# Shaping a minibinder around a glutamine on a phage tail protein

A glutamine stands out among the alanines, leucines and methionines of a mostly helical patch on a phage tail assembly protein from Actinomycetes. Its amide can both donate and accept hydrogen bonds, which its greasy neighbours' side chains cannot. That patch is the target for our 67-residue minibinder.

Target sequence: MPEKTPQDRKAKDGGHRFTVGGKTYTLPAISEDAAAQIPGGYMYDAAMKPDDDMAQLRLAFATLEAAKPSPAALTALKSLPAPQMLEVIGAWMGESSGSSD

Starting binder: SRRYIRRLKRRIRKRFSGEDARRIERAIDRAARRGLKIYIRFIGIMELAGADELVLAFVRNLEEMLA

This is the structural model for those sequences.
């Protein structure tokens, strides 16, 4: 297959933006290579117990860690109340949903 | 979102054989109709990671949970 065009500035390099205290931060998009580094136990636990909130949280955080967000973005994310933090992480994982904001 | 789901289904059809792909797509559709977006996202992450057997195991468990 021919090479891809260097066409798009999609979410691939822009990631997912979120705001804390009036400042905007970016969670980077997760690549195939980075996703392959997520420890298998987190995926296994989430897959085996889909209604287990802790397994879901562990997988979500492991996915975030694999994407290697900047320390500033990670600190800002951790400063949010837990429901808001989880909402941002969830939106980030669904970033290819076509919403570029 | 519908765009994310369309792209995910394309990746699923590319990666899994017909019967498995249809099963995964049906689970995605059921989760979407019930507003259970997190499960669709986990299918996406497991597929992106190349964890095909975990995708199938997850779908099997979702079928039981949503039955």
């Amino acid at each position: 297959m021919p090479e891809k065009t260097p066409q798009d500035r999609k979410a691939k390099d822009g990631g997912h933006r979120f705001t804390v205290g009036g400042k905007t931060y970016t969670l980077p998009a997760i690549s195939e290579d980075a996703a392959a580094q997520i420890p298998g136990g987190y995926m296994y636990d989430a897959a085996m117990k889909p209604d287990d909130d802790m397994a879901q949280l562990r997988l979500a955080f492991a996915t975030l860690e694999a994407a290697k967000p900047s320390p500033a973005a990670l600190t800002a994310l951790k400063s949010l109340p837990a429901p808001q933090m989880l909402e941002v992480i969830g939106a980030w994982m669904g970033e290819s949903s076509g919403s570029s904001d | 979102s519908r765009r994310y789901i369309r792209r995910l289904k394309r990746r699923i059809r590319k990666r899994f054989s017909g019967e498995d792909a249809r099963r995964i797509e049906r689970a995605i559709d059921r989760a979407a109709r019930r507003g259970l977006k997190i499960y669709i996202r986990f299918i996406g992450i497991m597929e992106l990671a190349g964890a095909d057997e975990l995708v199938l195991a997850f779908v099997r468990n979702l079928e039981e949970m949503l039955a």

The glutamine is the target's Gln56, and the binder meets the surface around it mainly with its third and fourth helices. Nothing here was measured in a lab: both the structures and the effects of substitutions are computational predictions. Each mutant is built from, and compared with, the best design so far, called the current lead.

## The surface around Gln56

The first mutant is Phe42Asn, in helix 3, where the binder's phenylalanine rests against the target's Gln56, Leu59 and Met93. Computed binding goes up sharply, and this becomes the current lead.

Asn42 keeps the Leu59 contact and hydrogen-bonds to both the backbone and side chain of Gln56. Elsewhere, the binder's Ile38 settles against the target's Gln56 and Leu57, and its Arg11 forms a salt bridge with the target's Glu32. A small amide probably satisfies polar groups that the ring could only cover, and may let the helix sit closer.

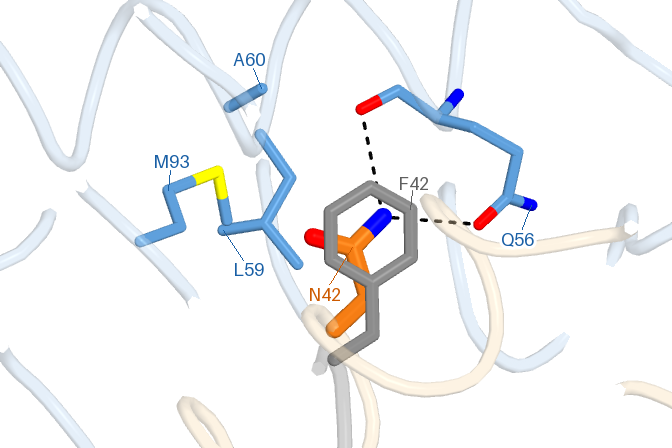
Phe42Asn beside the target's Gln56, Leu59, Ala60 and Met93, with the old side chain gray, the new one orange and target residues blue. Each close-up shows one of several predicted models, with close polar atoms joined by dashes; the text goes by what most predictions agree on, which may be fewer bonds.

Next comes Arg41Ser + Leu48Phe + Ala51Leu + Phe58Tyr. Arg41 hydrogen-bonds to the backbone of the target's Gly90, Leu48 lies on its Ile30, Glu32 and Ala35, Ala51 grazes its Met43, and Phe58 covers its Ala46, Ala47, Pro50 and Gln56. The modelled interaction gets much weaker.

Ser41 keeps the backbone bond, Leu51 leans on Met43 and Tyr58 bonds to Gln56. Phe48 spreads onto the target's Ser31 and Ser97, while the Arg11 salt bridge disappears. Crowding near Glu32 is plausible, but no single substitution can be blamed.

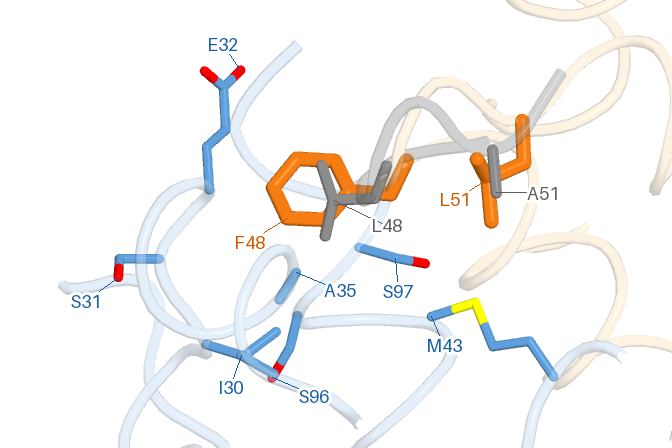
Leu48Phe and Ala51Leu with target residues including Ile30, Glu32, Ala35 and Met43.

Arg10Lys + Lys14Pro + Asn42Glu + Phe58His changes two helix 1 residues with no lasting target contact, along with the asparagine bonded to Gln56 and the ring beside it. Predicted binding is weaker.

Glu42 touches Leu59 but loses the hydrogen bonds, and His58 retains only Ala47 and Pro50 on the target. Glutamate cannot donate a hydrogen bond as asparagine does, and proline tends to break helices, so there are several possible causes.

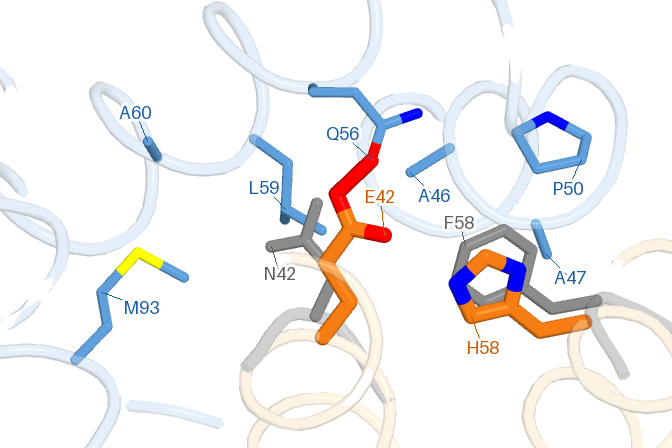
Phe58His and Asn42Glu near the target's Ala47, Pro50, Gln56 and Leu59.

## Helix 4 and the face around Pro50

Asn61Thr alters a helix 4 residue that hydrogen-bonds to the backbone of the target's Ala47 and touches its Pro50. The substitution is predicted to be helpful and joins the current lead.

Thr61 makes the same contacts, so they do not explain the gain. Perhaps a hydroxyl paired with a methyl group suits this nonpolar spot better than an amide.

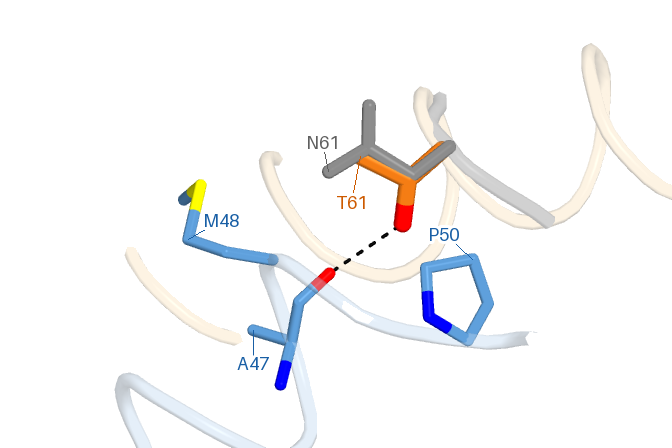
Asn61Thr next to the target's Ala47, Met48 and Pro50.

In Arg41Ala + Asn42His + Leu48Ala + Leu62Glu, the binder residues being replaced contact the target's Gly90 and Met93, Gln56, the Ile30 patch and, faintly, Pro50, respectively. Computed binding drops steeply.

The model finds no reliable placement for this binder, leaving no new contacts to interpret. Trimming two side chains while disturbing the Gln56 pairing may remove too much at once.

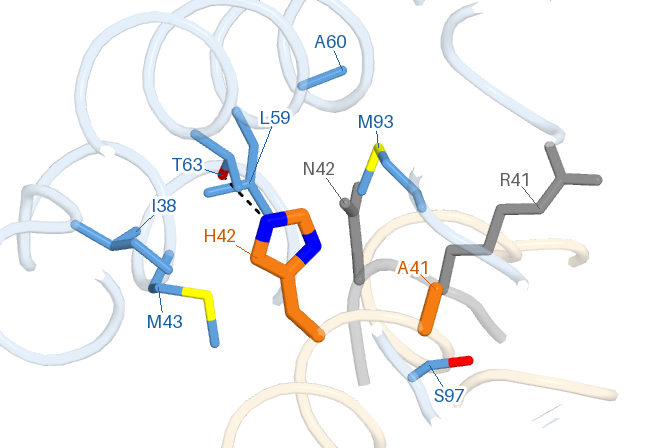
Asn42His and Arg41Ala with target residues including Leu59, Ala60, Thr63 and Met93.

Phe58Tyr on its own adds a hydroxyl to the ring covering the target's Ala46, Ala47, Pro50 and Gln56. Predicted binding is essentially unchanged, and the current lead stays.

Tyr58 gains a hydrogen bond to Gln56 but gives up Pro50, possibly an even trade. An extra hydrogen bond need not improve an interface.

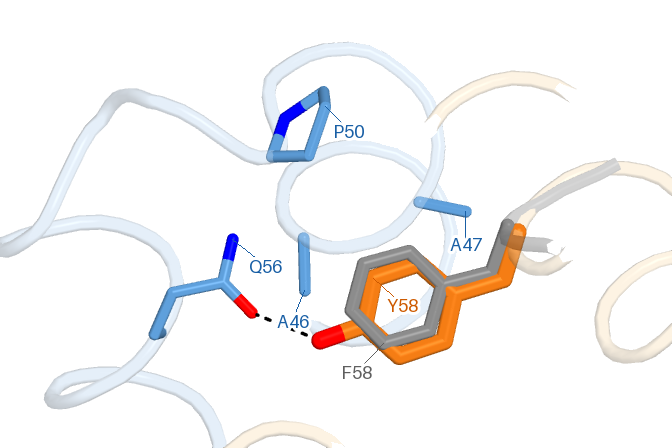
Phe58Tyr against the target's Ala46, Ala47, Pro50 and Gln56.

The same substitution returns in Tyr39His + Leu48Phe + Ala57Gly + Phe58Tyr. Tyr39 hydrogen-bonds to the backbone of the target's Pro50, Leu48 occupies the Ile30 patch, and Ala57 skims the target's Ala47 and Met48. This combination is predicted to be very harmful.

His39 preserves the backbone bond and Tyr58 bonds to Gln56. Phe48 again reaches Ser31 and Ser97, and the binder's Arg3 comes near the like-charged Lys10 of the target. The bulky ring is a suspect, as is a helix-loosening glycine.

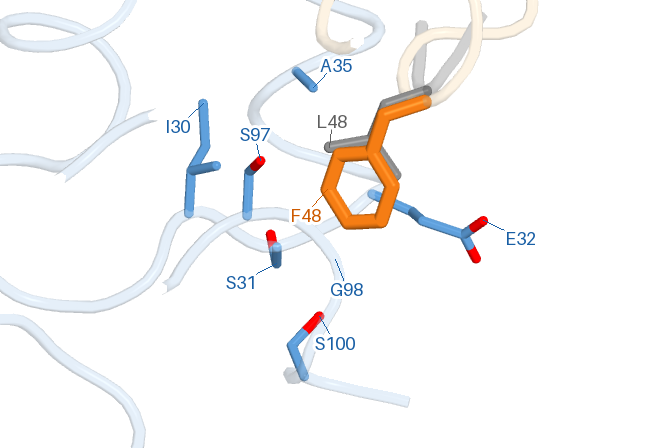
Leu48Phe among target residues including Ile30, Ser31, Glu32, Ala35 and Ser97.

## Where helix 3 meets Gln56 and Leu57

Ile38Arg puts a long, charged side chain where isoleucine nestles against the target's Gln56 and Leu57. The modelled interaction weakens greatly.

Arg38 forms a salt bridge with the target's Asp53, but the isoleucine's packing is gone, and Asn42 loses its bond to the Gln56 backbone. In this setting, the salt bridge seems a poor exchange for a close fit.

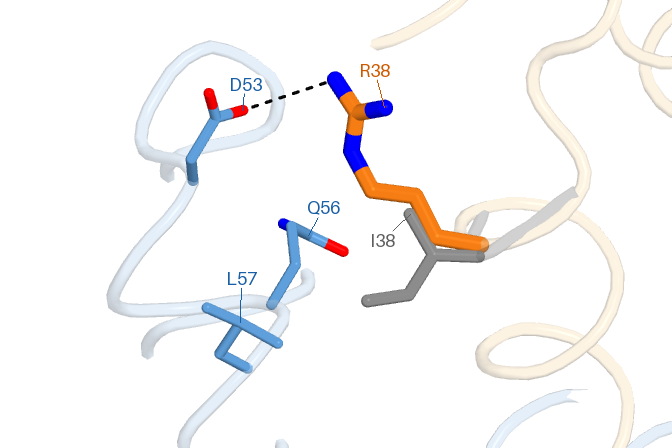
Ile38Arg with the target's Asp53, Gln56 and Leu57.

Asn42Gln lengthens the binder residue bonded to Gln56 by a single methylene. Computed binding goes down a long way.

No trustworthy arrangement of the complex emerges. Because the amide is unchanged, reach is the likely issue: asparagine appears to fit where longer or bulkier side chains do not.

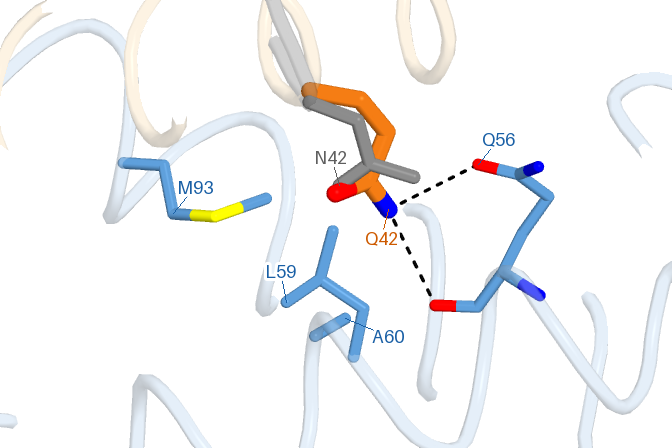
Asn42Gln near the target's Gln56, Leu59, Ala60 and Met93.

## The edges, from Met48 to Glu32

Ala57Glu changes a helix 4 residue that only brushes the target's Ala47 and Met48. It is predicted to be harmless but brings no gain, so it is not kept.

Glu57 lies against Met48. This peripheral position probably lets the charge stay in water.

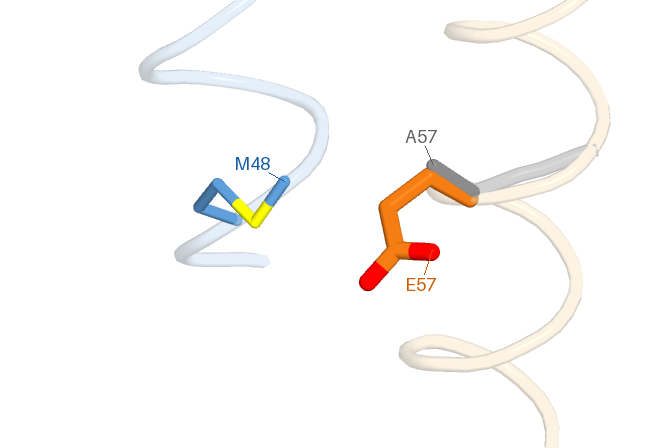
Ala57Glu beside the target's Met48.

Arg11Asp + Arg41Ala + Leu48Phe + Ala49Gln replaces the binder's salt-bridge partner for Glu32, the arginine at Gly90, the leucine at Ile30 and an alanine tucked against the target's Ala35 and Met43. Predicted binding is far weaker.

Asp11 has no stable contact, Ala41 loses the backbone bond and Phe48 slips off Ile30. Gln49 gains a bond to the Ala35 backbone, evidently too little to compensate. Every mutant carrying Phe48 has fared badly, though it never appears alone.

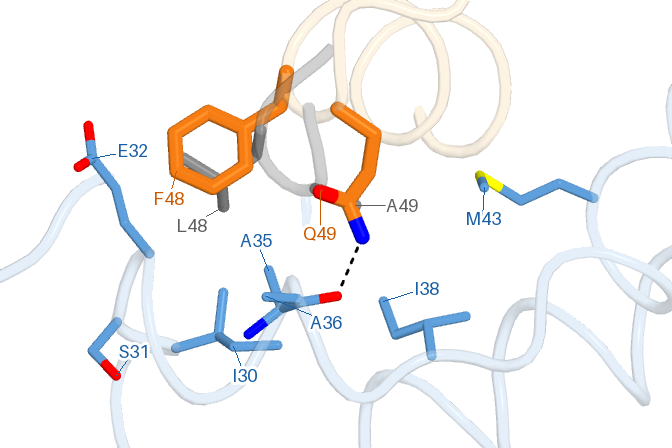
Leu48Phe and Ala49Gln with target residues including Ile30, Glu32, Ala35 and Met43.

## Along Met43, Tyr44 and Pro50

Leu54Phe enlarges the helix 4 residue resting on the target's Met43 and Tyr44. Computed binding holds about level, and the current lead is retained.

Phe54 touches the same pair, suggesting room for either hydrophobic shape.

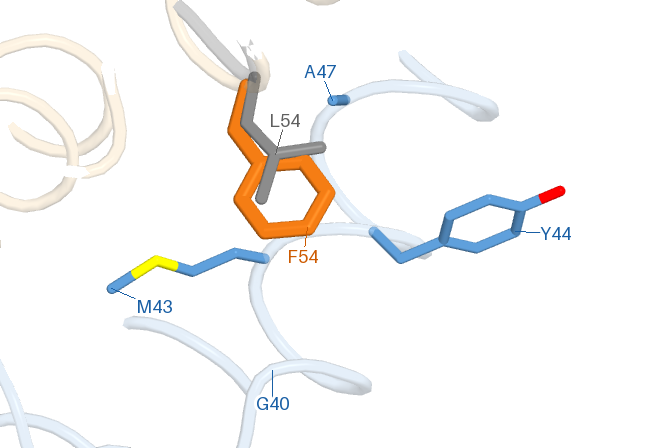
Leu54Phe by the target's Gly40, Met43, Tyr44 and Ala47.

Tyr4Met + Ile38Arg + Leu54Phe + Phe58Tyr combines three familiar substitutions with one in helix 1, where Tyr4 touches the target's Gly94. The modelled interaction is about as strong as before, so none is carried forward.

Met4 also reaches the target's Glu95, and the binder's Arg7 and Arg11 pick up its Gly98 and Ser97. Arg38 again pairs with Asp53 while Asn42 loses its backbone bond. The added helix 1 contacts or the changed rings may offset that loss; either way, the cost of Arg38 depends on its company.

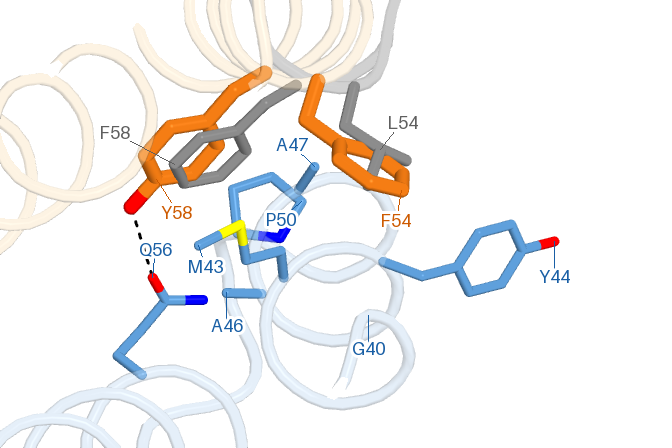
Phe58Tyr and Leu54Phe with target residues including Met43, Tyr44, Ala47 and Gln56.

Arg7Val + Arg11Tyr + Phe58Met + Met65Phe touches both ends of the binder. Arg7 grazes the target's Gly94 and Gly98, Arg11 pairs with its Glu32, Phe58 spans its Ala46 to Gln56, and Met65 rests on its Pro50 and Asp51. The set is predicted to be strongly harmful.

Val7 makes only glancing contact, and Tyr11 trades the salt bridge for the target's Arg9. Met58 keeps just Ala47, and Phe65 just Asp51. Uncovering Pro50 and losing the charge pair could both contribute.

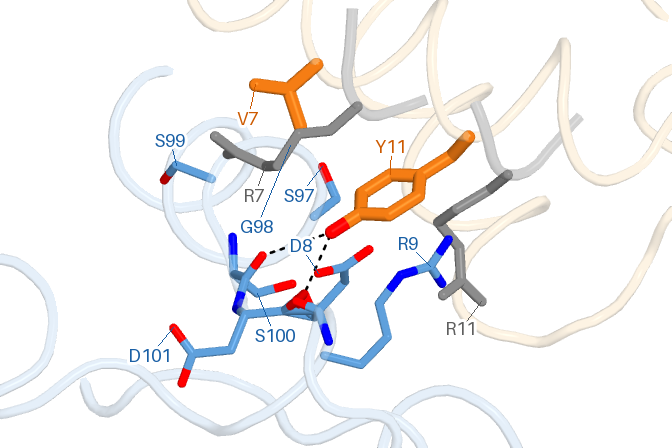
Arg11Tyr and Arg7Val near target residues including Arg9, Ser97, Gly98 and Ser99.

Ala31Leu + Tyr39His + Leu54Phe + Phe58Tyr changes a helix 2 alanine with no persistent target contact, the tyrosine bonded to the Pro50 backbone, and the residues lying on Met43 and Ala47. Predicted binding is stronger, and all four enter the current lead.

His39 now hydrogen-bonds to Gln56 instead of Pro50. Tyr58 also bonds to Gln56 while staying on Pro50, and the binder's Leu62 packs against that proline too. Phe54 keeps its partners and Leu31 remains away from the target. Since Phe54 and Tyr58 were each neutral alone, the gain may come from His39, Leu31 or the combination.

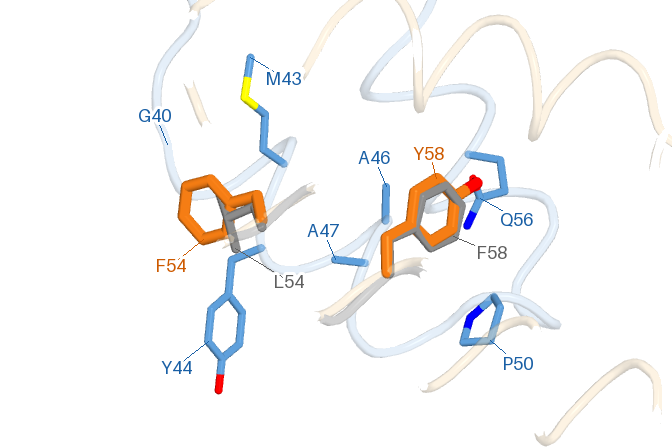
Phe58Tyr and Leu54Phe alongside target residues including Met43, Tyr44, Pro50 and Gln56.

Leu62Met swaps the branched binder side chain on the target's Pro50 for a flexible, unbranched one. Computed binding goes down markedly.

Met62 still touches Pro50, but Tyr58 no longer does. Leucine's shape may help organize this packing, although so small a contact change hardly explains the size of the drop.

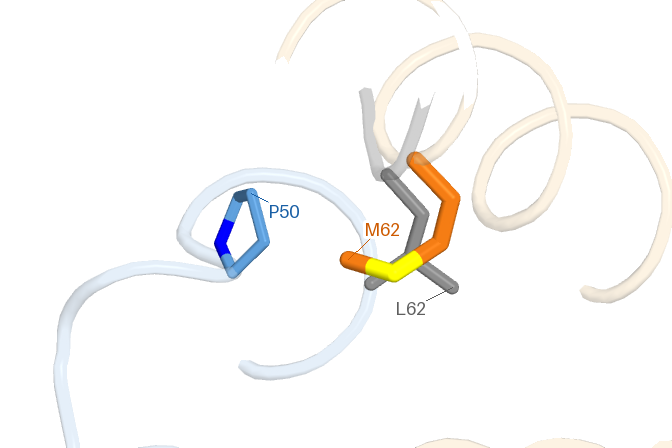
Leu62Met at the target's Pro50.

## The assembled interface

The best design carries Ala31Leu + Tyr39His + Phe42Asn + Leu54Phe + Phe58Tyr + Asn61Thr. Its predicted binding is far stronger than the starting binder's, and the interface is modelled with confidence.

Final binder: SRRYIRRLKRRIRKRFSGEDARRIERAIDRLARRGLKIHIRNIGIMELAGADEFVLAYVRTLEEMLA

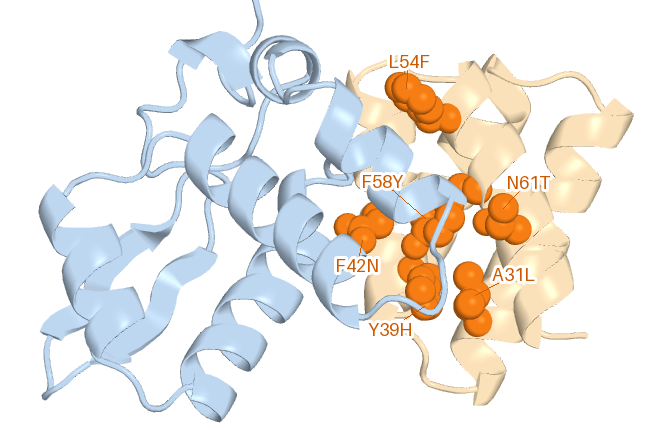
The whole final complex, with the target pale blue, the binder pale orange and side chains that differ from the start as orange spheres.

The predictions favor polar partners for the target's Gln56, set within close hydrophobic packing. Binder position 42 is the clearest case, preferring asparagine to both phenylalanine and glutamine. His39 and Tyr58 complete that network, though neither is shown to help alone, and Ile38 supplies nonpolar packing beside it.

Around the target's Ala47 and Pro50, the model favors threonine at binder position 61, leucine at 62 and a large aromatic ring at 58. Position 54 accepts leucine or phenylalanine, and 57 tolerates glutamate. Arg11, Arg41 and Leu48 look worth keeping, although they were changed only in combinations.

The predictions argue against lengthening position 42, putting methionine at 62, introducing Arg38 by itself and, less certainly, placing a ring at 48. On this surface, a new hydrogen bond or salt bridge should be weighed against the packing it displaces.